Our target was the leucine zipper with capping helix domain-containing protein from Heligmosomoides polygyrus.

The target sequence: MQSRKRKISQLEESVKDLEKRIKDGAAQLKEQKKGKEAERTELLELYTRLQEEEKELSDRLSQYAEYDPEAIAQVKLRTEKAREDANRWTDNVFAIKKWCKSKFGIEEKVLDKQFEIPEDFDYVE

The starting minibinder: MSDDDFDLFDIFFELFEAIINGEEPTDEQIERAADKFDDDDGVDFPPLIDILTDAGSLEEVMRLLRLAIRLYTAVVVKRSFLELLLL

Computed backbone of the complex, before any changes:
Amino acid sequence: MQSRKRKISQLEESVKDLEKRIKDGAAQLKEQKKGKEAERTELLELYTRLQEEEKELSDRLSQYAEYDPEAIAQVKLRTEKAREDANRWTDNVFAIKKWCKSKFGIEEKVLDKQFEIPEDFDYVE
Amino acid sequence: MSDDDFDLFDIFFELFEAIINGEEPTDEQIERAADKFDDDDGVDFPPLIDILTDAGSLEEVMRLLRLAIRLYTAVVVKRSFLELLLL
């Protein structure tokens, strides 16, 4: 029992560390709006790699959570709500871009470049 | 009992007021707004387009787009954390 709790605590600590590194990387991206293009590309690659590591740790943490089915059900509901919220904000980004095109004649490519919107920006599954 | 009666509209207009005044919302304000989305069922959130019509300037629209991207990012990070709990 204590051994399992220690393993869960170690994984949670690793997750928090990765989340902090992702957040710091996103903040550095914002600060470098005067882009040296190569430096921005490196930060984006690091951000993507940290997101992939976070997903791997998620999979491992799920094995421990399967011993508490009520907690799993609650997390599943909250995860679905967060997916819906992310898609609502995706809609808002698309609506604002469409409005800019309609009202100001600004092409979406210009907005994507200026605001560093990823080419694969889309709804979350 | 000391629950904030702020609904999603109140939080949204607080962020908007910062944008109109030329201020950037803090990361704490963004995270707080993203967390409030969980508590709010069925709020029709998209009066953004109506507010843009009233705002009237290209600069205000650009700030609103940045706000929308920041809120999207905060919610996606939150979703990633919740997925970790499903391991």

Every structure and every effect on binding here was predicted by computer, not measured.

According to the structural model, the first round, V76A/L87E, sharply decreased binding. The binder's Val76, in helix 4, had only grazed the target's Ala86 and Val124, and its terminal Leu87 had held no steady contact. The variant could not be placed reliably on the target, and such faint contacts did not explain why.

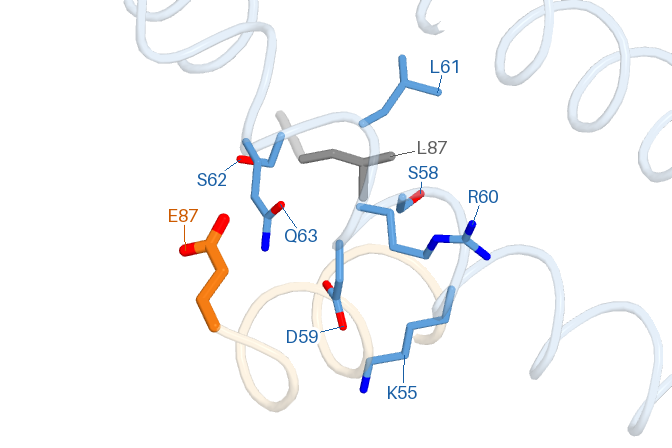
L87E, overlaid on the earlier pose near target residues Lys55 to Gln63, with the old side chain gray, the new one orange and the target's residues blue. In every panel, a dashed line is a polar contact in that particular model; the text follows the consensus of the predictions, so the two can differ.

Next we examined V43Y/V75T/L87N, and predicted binding was diminished. The binder's loop residues Val43 and Leu87 had contributed little contact, but its Val75, in helix 4, had rested against the target's Ala82, Asp85 and Ala86. Threonine may have been too polar beside those alanines, though with no dependable pose and several mutations, the cause stayed open.

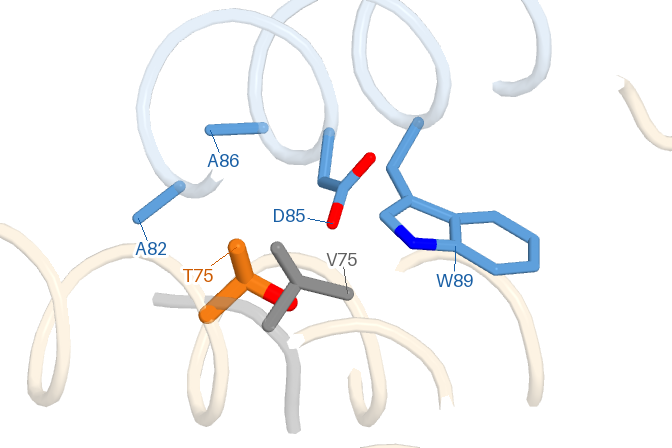
V75T with the target's Ala82, Asp85, Ala86 and Trp89.

For T53G, the predicted result was a large gain over the best design so far, and we kept it. This binder loop position only brushed the target's Trp99, before and after. Elsewhere, the binder's Leu48, Leu64 and Leu82 gained packing on the target's Trp89, Ile96 and Val75, respectively, while its Phe12 and Phe45 left Trp89. Glycine allows backbone angles that threonine resists, so it perhaps let the neighboring helices settle better.

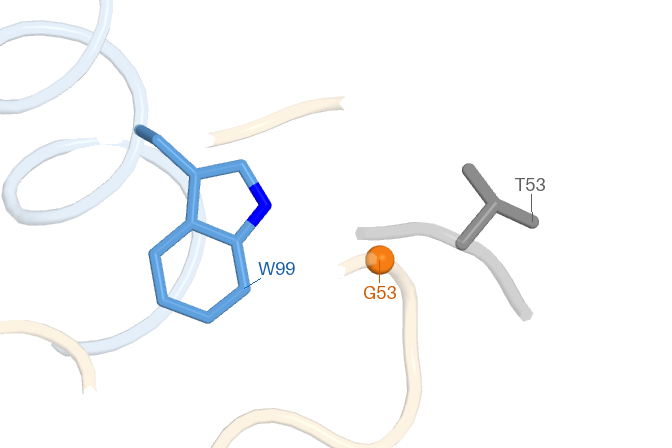
T53G beside the target's Trp99.

In the model, R70N greatly decreased binding. The binder's Arg70, in helix 4, had lightly touched the target's Glu42 and Leu46, whereas asparagine made no lasting contact. That seemed too little to explain the loss. Asparagine favors a helix less than arginine does, so the cost may have arisen within the binder.

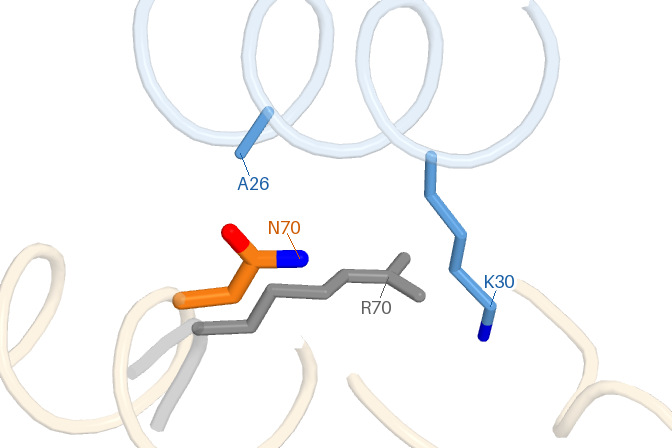
R70N near the target's Ala26 and Lys30, with the old binder overlaid on the new pose.

Then came D27Y, which strongly diminished computed binding. In helix 2, the binder's Asp27 had lain against the target's Arg49, close to the similarly charged Glu45. Tyrosine removed that repulsion but found no steady partner, and the binder's Asp38 lost a backbone hydrogen bond to the target's Asp85. Fresh packing on the target's Trp89 evidently did not compensate.

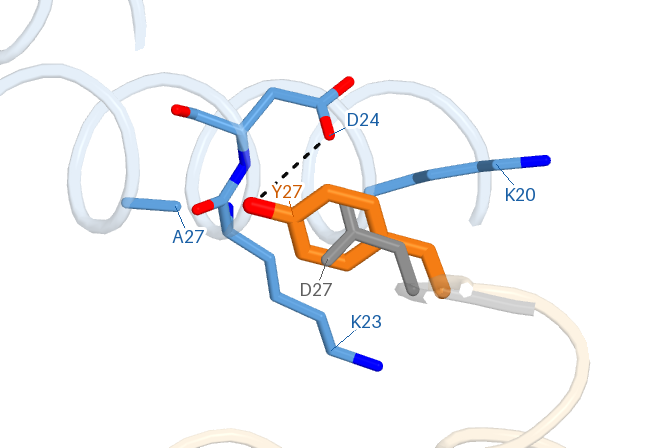
D27Y near the target's Lys20, Lys23, Asp24 and Ala27, with the old binder overlaid on the new pose.

With D41G/L48T, the prediction was a large loss relative to the best design so far. The binder's loop residue Asp41 had formed a salt bridge with the target's Lys81. Its Leu48, in helix 3, had packed against the target's Trp89 and made a backbone hydrogen bond to Asn92. No reliable pose remained, and losing either the charge or the long nonpolar side chain could have been responsible.

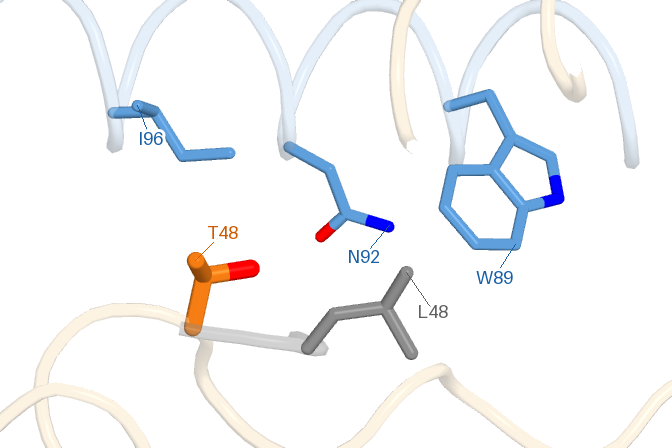
L48T with the target's Trp89, Asn92 and Ile96.

According to the model, E28Q/M62E decreased binding substantially. The binder's Glu28, in helix 2, had merely skimmed the target's Arg49, but its Met62, in helix 4, had nestled against the target's Leu111 and Phe115. The complex became uncertain. Burying a charge on that greasy patch was the likelier problem, although neither mutation was tested alone.

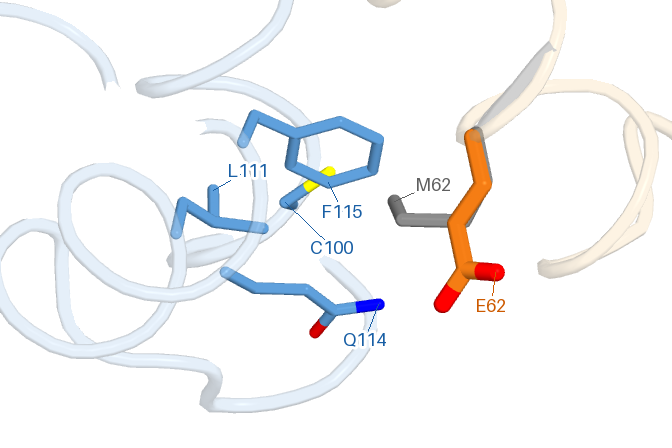
M62E with the target's Cys100, Leu111, Gln114 and Phe115.

We then examined A68P/Y72R, and predicted binding fell steeply. Both positions lay in the binder's helix 4, where Ala68 had sat lightly against the target around Trp89 and Val93, and Tyr72 had packed against the target's Ala86, Trp89 and Phe121. The model found no convincing pose. Proline interrupts a helix's hydrogen bonding, and arginine exchanged a ring for a charge, so this round alone could not separate their effects.

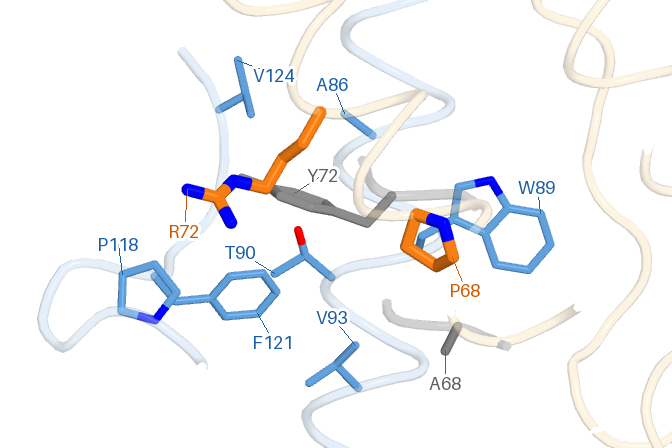
A68P/Y72R, overlaid on the earlier pose, with the target's Ala86, Trp89, Thr90, Val93 and Phe121.

For D38Y/E83D/L87I, the computed result was far below the best design so far. The binder's Asp38, in helix 2, had formed a salt bridge with the target's Arg78 while sitting near the negative Asp85. Tyrosine gave up both charge interactions, hydrogen bonded to Arg78's backbone and lay across Arg78, Lys81 and Ala82. Binder positions 83 and 87 made little contact either way. Its Ile49 and Leu82 lost some packing, so the bulky ring may have unsettled the fit.

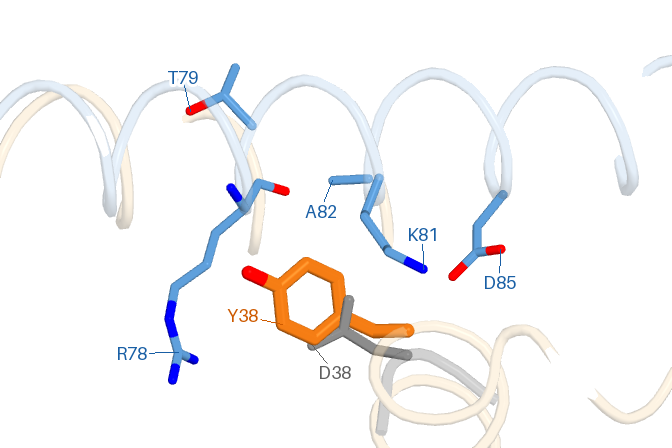
D38Y with the target's Arg78, Lys81, Ala82 and Asp85, with the old binder overlaid on the new pose.

The model had L58E/Y72R increasing binding, and both mutations were carried forward. In the binder's helix 4, Glu58 kept leucine's contact with the target's Phe104 but lost Ile106. Arg72 gave up the target's Ala86, still lay against Trp89 and Phe121, and added hydrogen bonds to Thr90 and the backbone of Asp122. Its long stem and polar tip seemed suited to that mixed surface, though the credit belonged to the pair. This also pointed to proline as the earlier difficulty in A68P/Y72R.

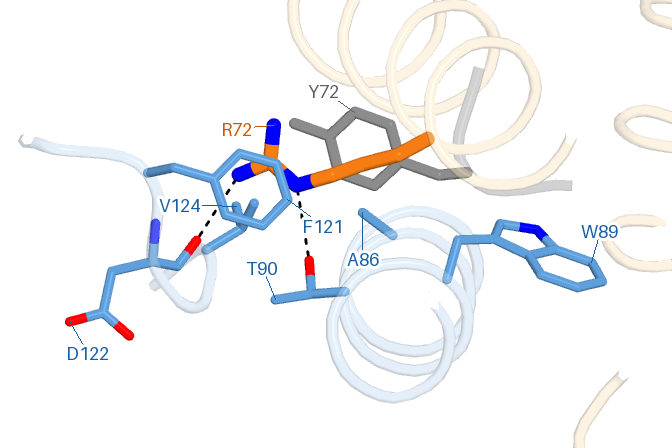
Y72R with the target's Trp89, Thr90, Phe121 and Asp122.

Next was D27V/L82V/L84M, and modelled binding was diminished. The binder's Val27 shed a repulsion from the target's Asp24 but gained no partner. In helix 4, the shorter Val82 kept the target's Arg78 and lost Thr79, while Met84 lay against the target's Glu54, without leucine's backbone hydrogen bond to Ser62. The pose shifted and the binder's Arg72 lost packing on the target's Thr90, so the cost may have been spread widely.

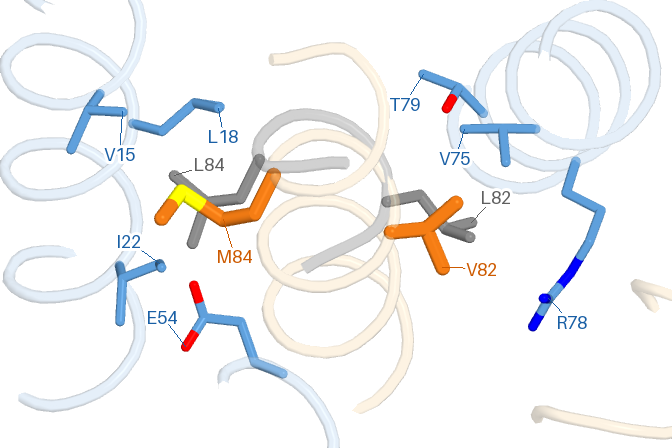
L82V/L84M with the target's Glu54, Val75, Arg78 and Thr79, with the old binder overlaid on the new pose.

For V61L, the prediction was a loss against the best design so far. The binder's Val61, in helix 4, had fitted against the target's Trp99 and Phe104. Leucine kept Phe104 but traded Trp99 for Cys100. Although the nearby binder backbone gained hydrogen bonds to the target's Lys103, the binder's Phe12 and Leu48 came away from the target's Trp89. One extra carbon apparently disturbed the seating well beyond its own site.

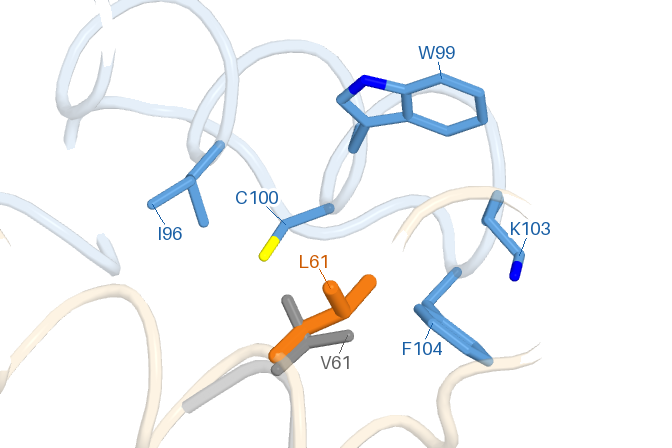
V61L with the target's Trp99, Cys100, Lys103 and Phe104.

According to the model, I49L/L82I markedly decreased binding. Binder position 49, in helix 3, still met the target's Trp99, and position 82 still met its Arg78 and Thr79, so the direct contacts offered no explanation. Farther off, the binder's Phe37 left the target's Arg88, and its Asp38 lost the backbone hydrogen bond to Asp85. Simply moving a side chain's branch point may have altered how the helices sat.

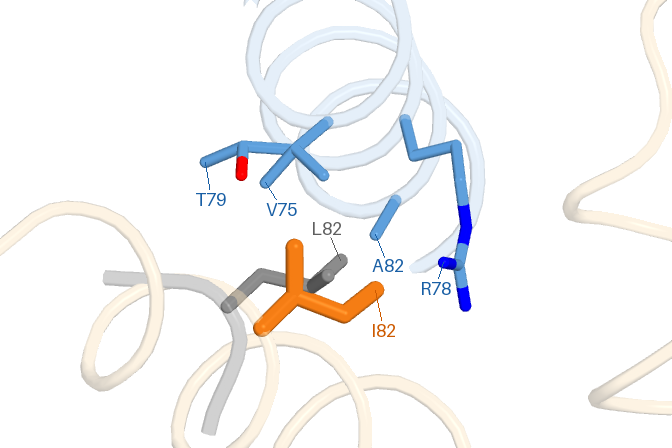
L82I with the target's Val75, Arg78, Thr79 and Ala82.

We examined F12I/F45V next, and predicted binding was much reduced. The binder's Phe12, in helix 1, had packed against the target's Trp89, a contact isoleucine did not sustain. In the loop, Val45 actually gained packing on the target's Asp85, Arg88 and Trp89, where phenylalanine had only grazed Arg88. But the binder's Phe37 and Arg72 lost contacts, suggesting that the missing rings had helped support the surrounding structure.

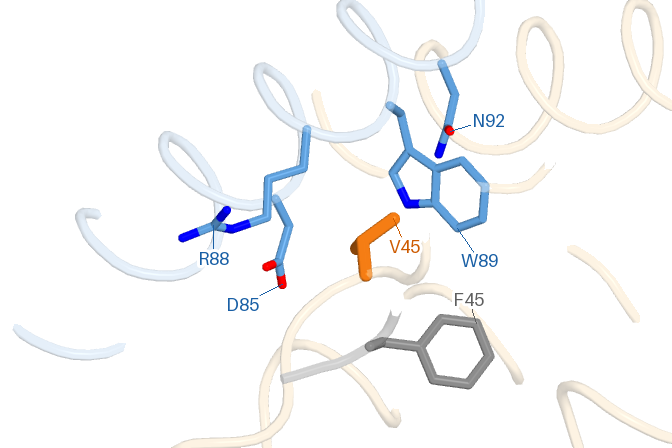
F45V with the target's Asp85, Arg88, Trp89 and Asn92, with the old binder overlaid on the new pose.

With E28R/D40N/L85Q, computed binding fell behind the best design so far. Binder positions 28 and 40 had little or no contact before or after. Its Leu85, in helix 4, had packed against the target's Leu61 and Val75, with a backbone hydrogen bond to Ser62, whereas glutamine made only glancing contacts. Losing that nonpolar patch was a plausible cause, as was a new repulsion between the binder's Lys78 and the target's Arg78.

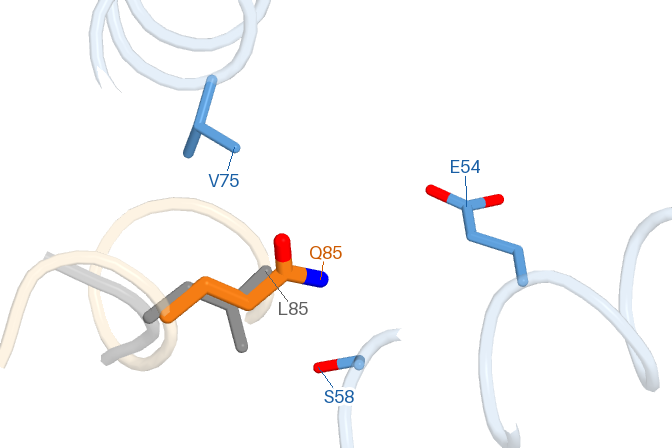
L85Q with the target's Glu54, Ser58 and Val75, with the old binder overlaid on the new pose.

In the model, F37V/L65K/F81Y decreased binding severely. The binder's Phe37, in helix 2, had covered the target's Arg88 and Trp89. In helix 4, its Leu65 had sat among the target's Val93, Ile96, Leu111 and Phe115, and its Phe81 against the target's Val15 and Leu61. No trustworthy pose emerged. Lysine in that hydrophobic cluster was the leading suspect, though shrinking Phe37 could also have mattered.

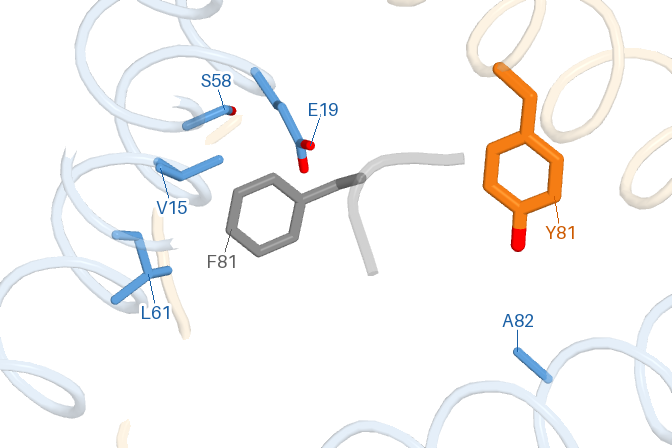
F81Y, overlaid on the earlier pose, with the target's Val15, Glu19, Ser58 and Leu61.

Then we examined D4E/D38N/F81R, which enhanced predicted binding and was kept. Binder position 4, in helix 1, stayed clear of the target, and Arg81 gave up phenylalanine's packing without finding a steady replacement. The binder's Asn38 lost the salt bridge but also the repulsion, hydrogen bonding instead to the target's Asp85 and to Arg78's backbone. A small, neutral amide seemed to suit that spot between opposite charges. Tyrosine had removed the charge too, so size perhaps mattered, although neither was tested alone.

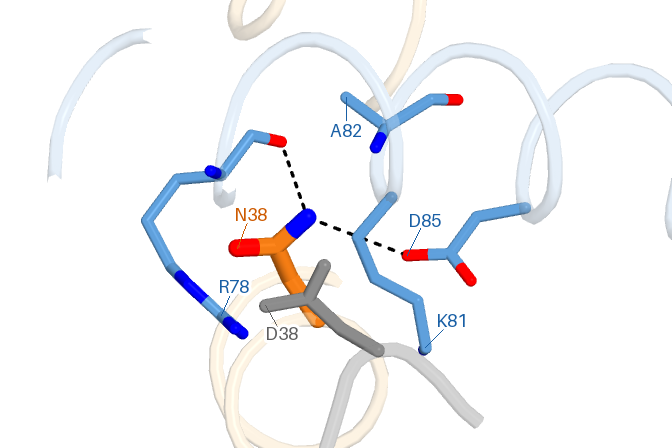
D38N with the target's Arg78, Lys81, Ala82 and Asp85.

The best design overall therefore carried D4E/D38N/T53G/L58E/Y72R/F81R. It was predicted to bind far better than the start, with a confidently modelled interface.

The final sequence: MSDEDFDLFDIFFELFEAIINGEEPTDEQIERAADKFNDDDGVDFPPLIDILGDAGSEEEVMRLLRLAIRLRTAVVVKRSRLELLLL

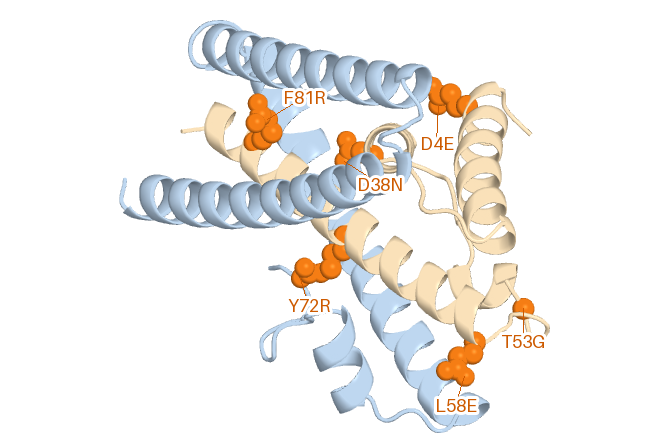
The whole final complex, with the target pale blue, the binder pale orange and the side chains changed from the start as orange spheres.

So what did this target want? The predictions favored a nonpolar face along the binder's helix 4: compact Val61 against the target's Trp99 and Phe104, and Met62, Leu65 and Ile69 over the patch formed by its Val93, Ile96, Leu111, Phe115 and Ile117. Farther along, the binder's Val75 covered the target's Ala82 and Ala86, and its leucines at 82, 85 and 86 gathered around the target's Val75. The target's Trp89 was ringed by the binder's Phe12, Phe37, Leu48 and Leu71, while the binder's Ile49 met Trp99.

At the polar margins, the favored designs had arginine at binder position 72, reaching the target's Thr90 and Asp122, and asparagine at 38, between its Arg78 and Asp85. Glycine at binder position 53 was the only gain traced to a single mutation, and keeping Arg70 and Asp27 was also favored despite their sparse contacts. The predictions disfavored leucine at 61, along with variants that put charge at 62 or 65, proline within helix 4, or smaller side chains around the target's Trp89.